User: Which surface of the target does this minibinder cover? The target is a glutaredoxin family protein from a Woeseiaceae bacterium.

Target sequence: MPHFTIYSRRGCHLCELLVEDLLAIVGQRATVDIRDVDSRPDWLQKYNARVPVVEYRDEVVCEGRMDRDAVRRRLDSTPEALQHEAK

Starting binder: GLSRKEAVRELARILYNMYKLPESKEETERVVEELFDEELEEKYKGKSPEELQEAFAKRFEKYNPKNAKKMARIALAFWRRLQ

Reply: It covers a target helix bearing E16, V19, E20 and L23, the neighbouring strand around V32, D33 and I34, and nearby loops. The binder's first helix lies against the strand and reaches E16 and V19, while its fifth follows the target helix toward G27. Every structure and binding effect here is computed, not measured.

User: Taking that binder as the baseline, do the edits N17H, M18Y and R73H leave its affinity intact?

Reply: No, predicted affinity drops. H17 and Y18 both gain hydrogen bonds to target S8, but H73 replaces a salt bridge to target E20 with a hydrogen bond, and binder K70 loses its bridge to target E16. The new bonds apparently fail to offset what the combination costs.

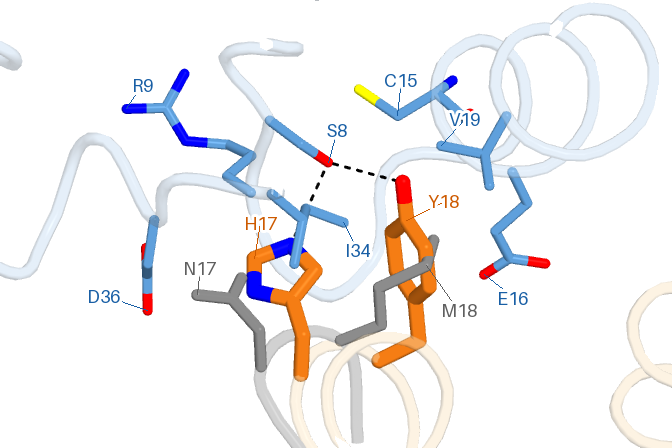
Binder edits M18Y and N17H near target S8, E16 and I34, with old side chains gray, new ones orange and target residues blue. These views use one predicted model apiece and draw its polar contacts as dashes; the description keeps to bonds found in a majority of the models.

User: Does the variant with E10N, I14M and K20E bind less well than the baseline?

Reply: Yes, it is predicted to bind far less well. The old residues touch target V32, I34 and R10 respectively, but the variant has no reliable pose, so contacts cannot explain the loss.

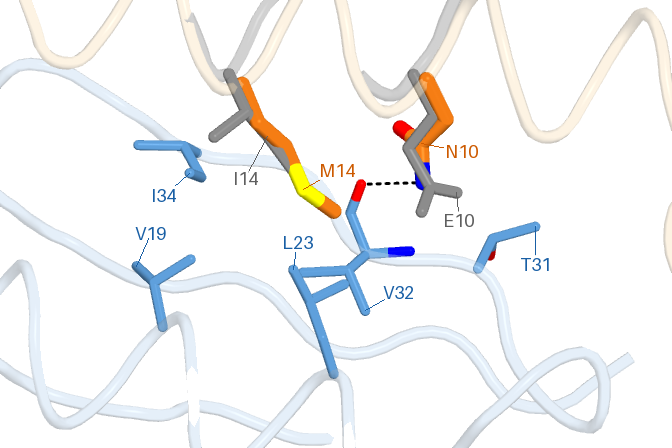
I14M and E10N with target V19, L23, V32 and I34.

User: What's the verdict on E10K, N17I and I74L?

Reply: Unfavorable, with much weaker predicted binding. E10K reverses the charge of a residue that hydrogen-bonds to the backbone of target V32, which might matter, but the pose is too uncertain to single out any edit.

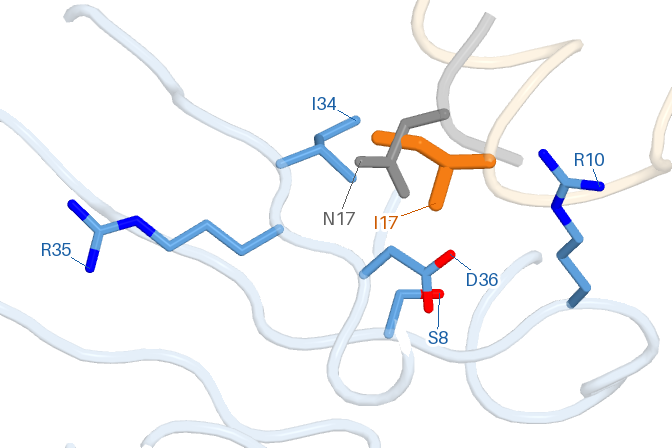
N17I with target S8, R10, I34 and D36.

User: Tell me plainly whether I14F with I74M helps or harms binding.

Reply: Neither, really, in the prediction. F14 rests on target I34 as isoleucine does, and M74 reaches target E16 and E20. Meanwhile binder M18 trades target E16 and V19 for S8 and R9, so gains and losses may cancel. The baseline stays.

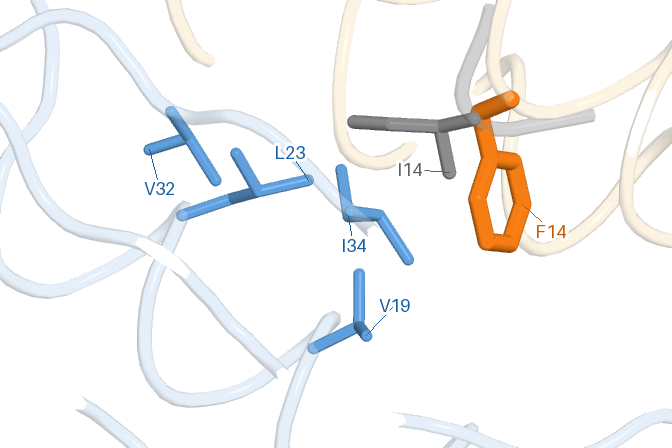
I14F with target V19, L23, V32 and I34.

User: Is the combination of I14V, I74A and A77S favorable?

Reply: No, predicted binding is far weaker. The edits shrink two nonpolar side chains and make another polar, all near the target's hydrophobic V19, L23 and I34. Poorer coverage is plausible, though no dependable pose supports that reading.

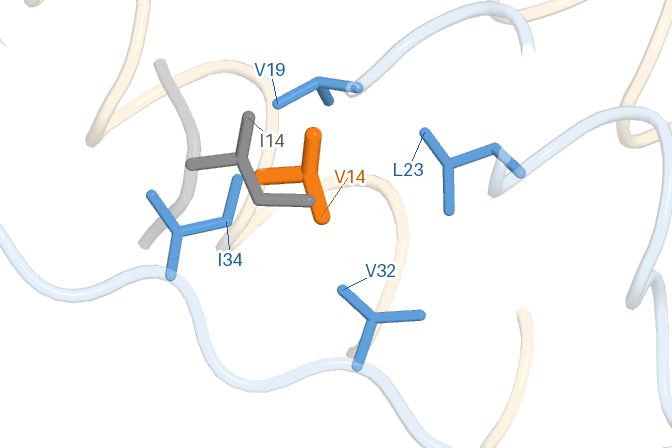
I14V with target V19, L23, V32 and I34.

User: Does affinity survive N17E, M18L and F78I?

Reply: Yes, predicted affinity is about the same. L18 touches only target I34, and I78 keeps the contact with target L23. Binder I14 gains target V19 and L23, and binder K20 pairs with target D36. However, E17 puts a negative charge beside that same aspartate, possibly offsetting the gains.

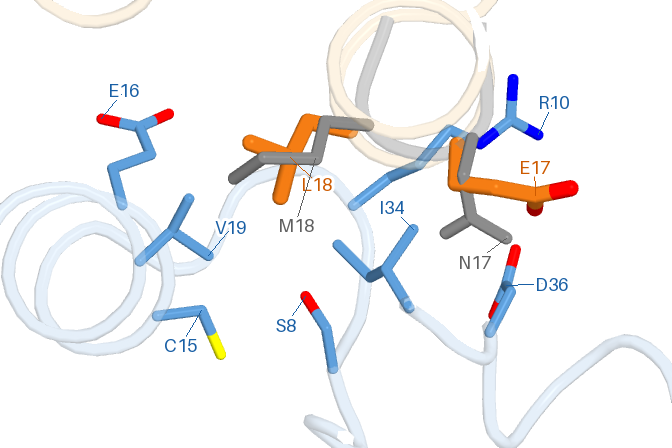
M18L and N17E with target E16, V19, I34 and D36.

User: Does N17V with M18L bind less well than the baseline?

Reply: No, it is predicted to bind better, and becomes the baseline. V17 lies against target I34 and D36, and L18 against target C15, E16 and I34. Their backbones form new hydrogen bonds to target R10 and G11. Binder I14 again gains V19 and L23, and binder K20 bridges to D36. Uncharged valine probably suits this spot better than glutamate, although the preceding variant also differs at position 78.

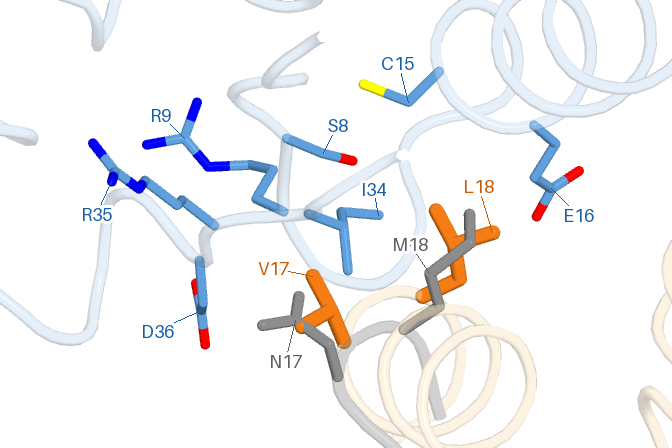
M18L and N17V with target C15, E16, I34 and D36.

User: How do I14W and L18E fare?

Reply: Badly, with a large predicted loss. Tryptophan may crowd the space by target V19, L23 and I34, and glutamate may be repelled by target E16. Both ideas are tentative, since the binder cannot be placed with confidence.

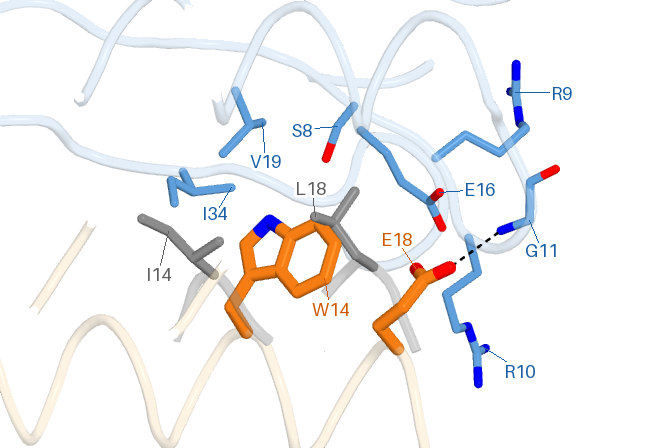
L18E and I14W with target G11, E16, V19 and I34.

User: Do L2M, K20V and K70R help or harm?

Reply: They harm predicted binding. M2 only grazes target T31. R70 makes a salt bridge with target E16, but V20 gives up the one with target D36, and binder I14 loses target V19. The hydrophobic loss may matter, though no edit is isolated.

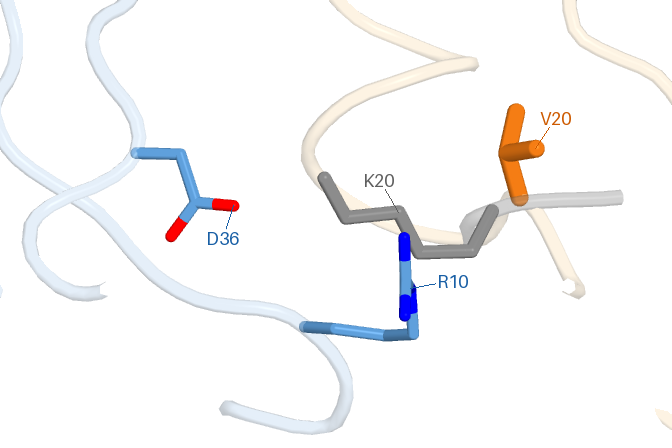
K20V with target R10 and D36.

User: Would you call L2I, F60L and F78M a favorable change?

Reply: Yes, predicted binding improves, and all three carry forward into the baseline. I2 settles against target Q28, which leucine only brushes. M78 keeps the contact with target L23, while binder A77 gains L23 and binder R73 adds packing against target E20. Flexible methionine may let the fifth helix sit more snugly. Position 60 has no lasting target contact, so any effect there is presumably indirect.

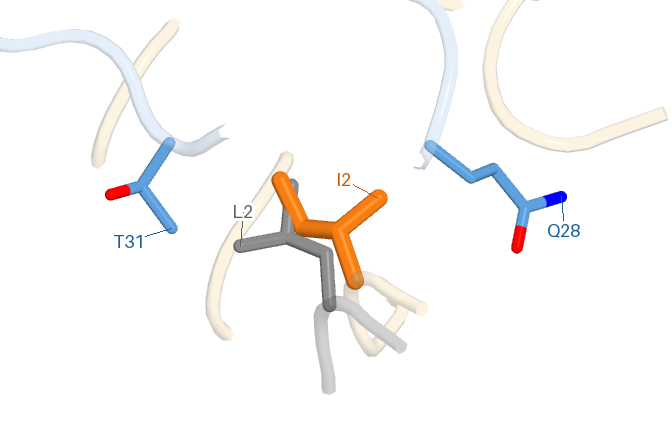
L2I with target Q28 and T31.

User: Do R13H, L18W and Y19R preserve affinity?

Reply: No, predicted affinity falls sharply. H13 exchanges the salt bridge to target D33 for hydrogen bonds, and R19 leaves target E16 for a position near the like-charged target R10. W18 reaches target S8 and V19, but binder I14 loses V19 and L23, perhaps displaced by the large ring.

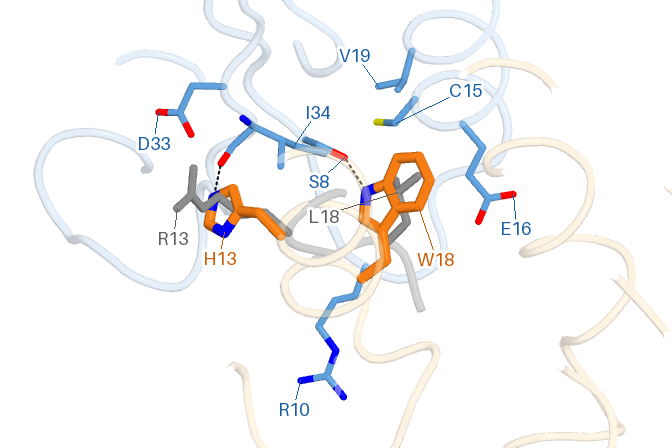
L18W and R13H with target S8, V19, D33 and I34.

User: Is the R13G and I74R variant a weaker binder than the baseline?

Reply: Yes, far weaker in the prediction. Glycine removes the salt bridge to target D33 and can destabilize a helix, while R74 makes only faint contact with target E20 and L23. The pose moves, breaking the backbone bond between binder L18 and target G11. R13 may be an anchor, though both edits could contribute.

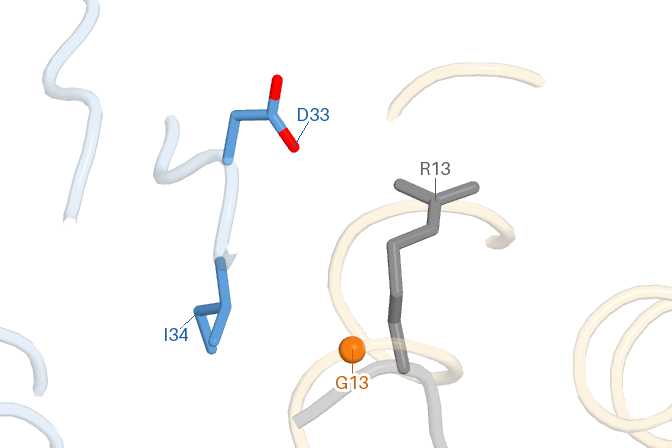
R13G with target D33 and I34.

User: What's the binding verdict on Y19F, K20G and E61S?

Reply: Indifferent, with no real predicted change, so the baseline stays. F19 still leans on target E16 without tyrosine's hydrogen bond, G20 drops the bridge to target D36, and position 61 makes no lasting target contact. Binder Y16 gains a backbone hydrogen bond to target R10. The lost polar contacts seem replaceable.

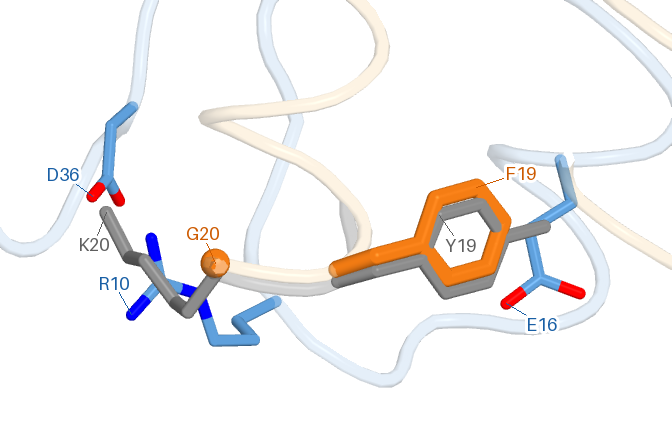
Y19F and K20G with target R10, E16 and D36.

User: Plainly, do Q53E and L82M help or harm?

Reply: Neither, as modelled. Position 53 has no persistent target contact before or after, and M82 loses only a glancing touch on target Q28. Both appear peripheral, and neither edit is kept.

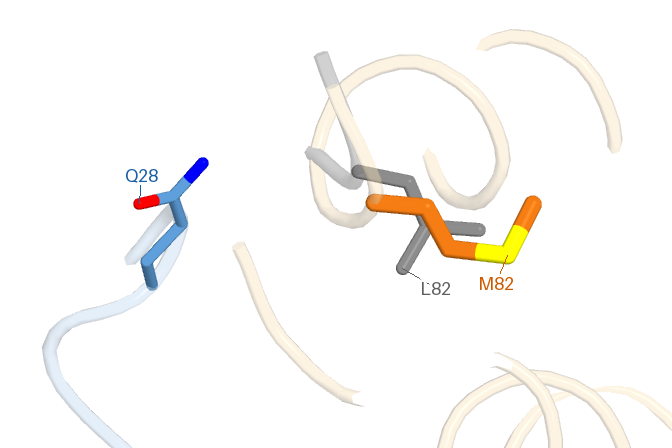
L82M with target Q28.

User: Are I14T, R73Y and M78L favorable for binding?

Reply: No, they are predicted to be strongly unfavorable. The smaller, polar T14 keeps target I34 but loses V19 and L23. L78 and binder A77 also lose target L23, and Y73 touches target E20 without a salt bridge. Uncovering the hydrophobic patch is a likely cause.

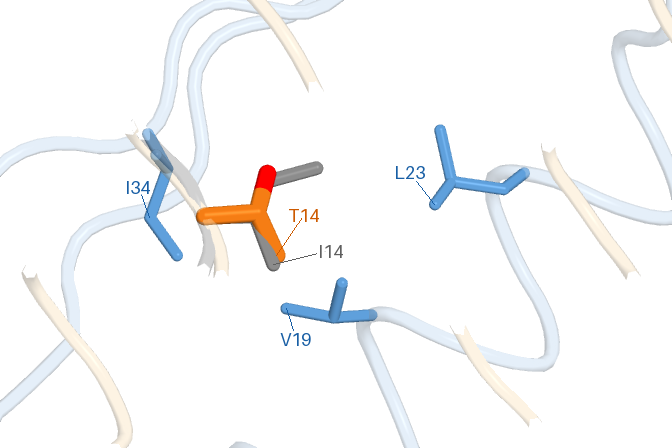
I14T with target V19, L23 and I34.

User: Do E10V and R73I leave affinity intact?

Reply: Yes, predicted affinity holds, and the baseline is unchanged. V10 loses the hydrogen bond to target V32, and I73 lies against target E20 without arginine's salt bridge, while binder I74 gains target V19. Those polar interactions look dispensable here, so losing the E20 bridge probably does not by itself explain the earlier declines.

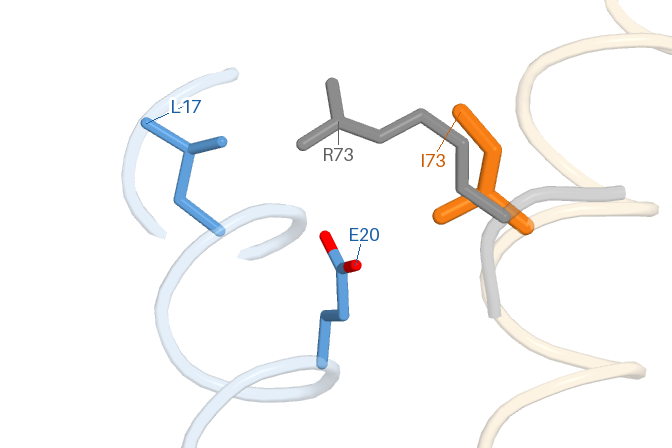
R73I with target L17 and E20.

User: Does the variant with L18W, M78A and L82F bind less well?

Reply: Yes, much less well by prediction. W18 hydrogen-bonds to target S8 but lacks leucine's backbone bond to target G11. A78 scarcely reaches target L23, binder I14 loses it too, and F82 only skims target Q28. Bulk at 18 and thinner coverage of L23 could both be responsible.

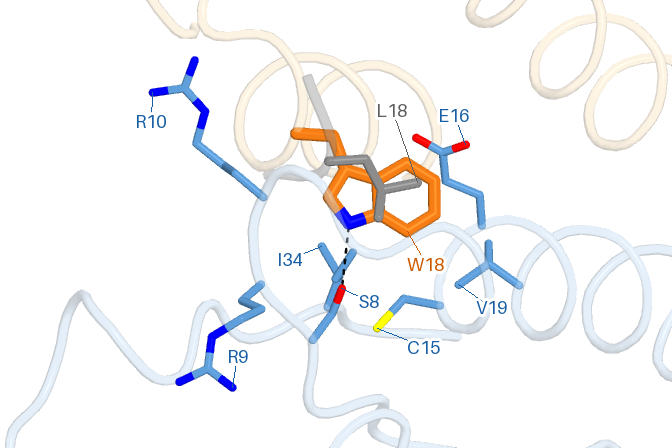
L18W with target S8, E16, V19 and I34.

User: And the verdict on L18F with Y19R?

Reply: Unfavorable, with weaker predicted binding. F18 adds contacts with target C15 and V19 but loses the backbone bond to target G11. R19 gives up target E16 and bridges to target D36 in place of binder K20, which brings it near the positive target R10. That repulsion and a poorer backbone fit may outweigh the extra packing.

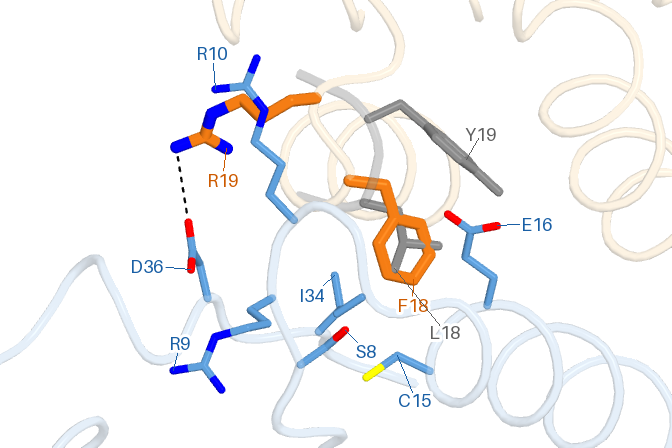
L18F and Y19R with target R10, C15, E16 and D36.

User: Which design comes out best overall?

Reply: The baseline carrying L2I, N17V, M18L, F60L and F78M. It is predicted to bind far better than the starting design, with a confidently modelled interface.

Final binder: GISRKEAVRELARILYVLYKLPESKEETERVVEELFDEELEEKYKGKSPEELQEAFAKRLEKYNPKNAKKMARIALAMWRRLQ

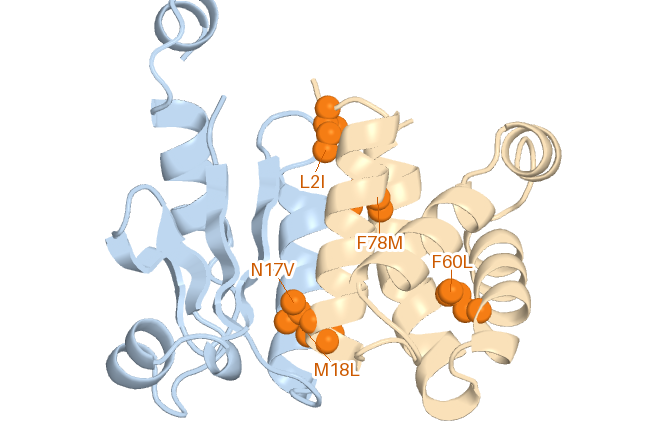
The whole final complex, with the target pale blue, the binder pale orange and side chains that differ from the start as orange spheres.

User: What does this target want from a binder?

Reply: The predictions favor close nonpolar coverage of target V19, L23 and I34, though grouped edits leave individual preferences as inferences. On the binder, that means isoleucine at 14, with phenylalanine tolerated in one variant, and A77 and M78 against L23. Compact V17 and L18 suit the area around I34, where the binder's backbone can bond to target G11.

Around that core, the predictions favor keeping binder R13 paired with target D33 and an uncharged aromatic residue at 19 against target E16. Binder I2 and R81 hold the end near target G27 and Q28, although R81 is never varied. The polar side-chain contacts at binder positions 10, 20 and 73 appear more negotiable.

The changes to avoid are those that recur in variants predicted to bind more weakly: aromatic rings at 18, smaller residues at 14, arginine at 19 beside target R10, replacement of R13, and edits that uncover target L23.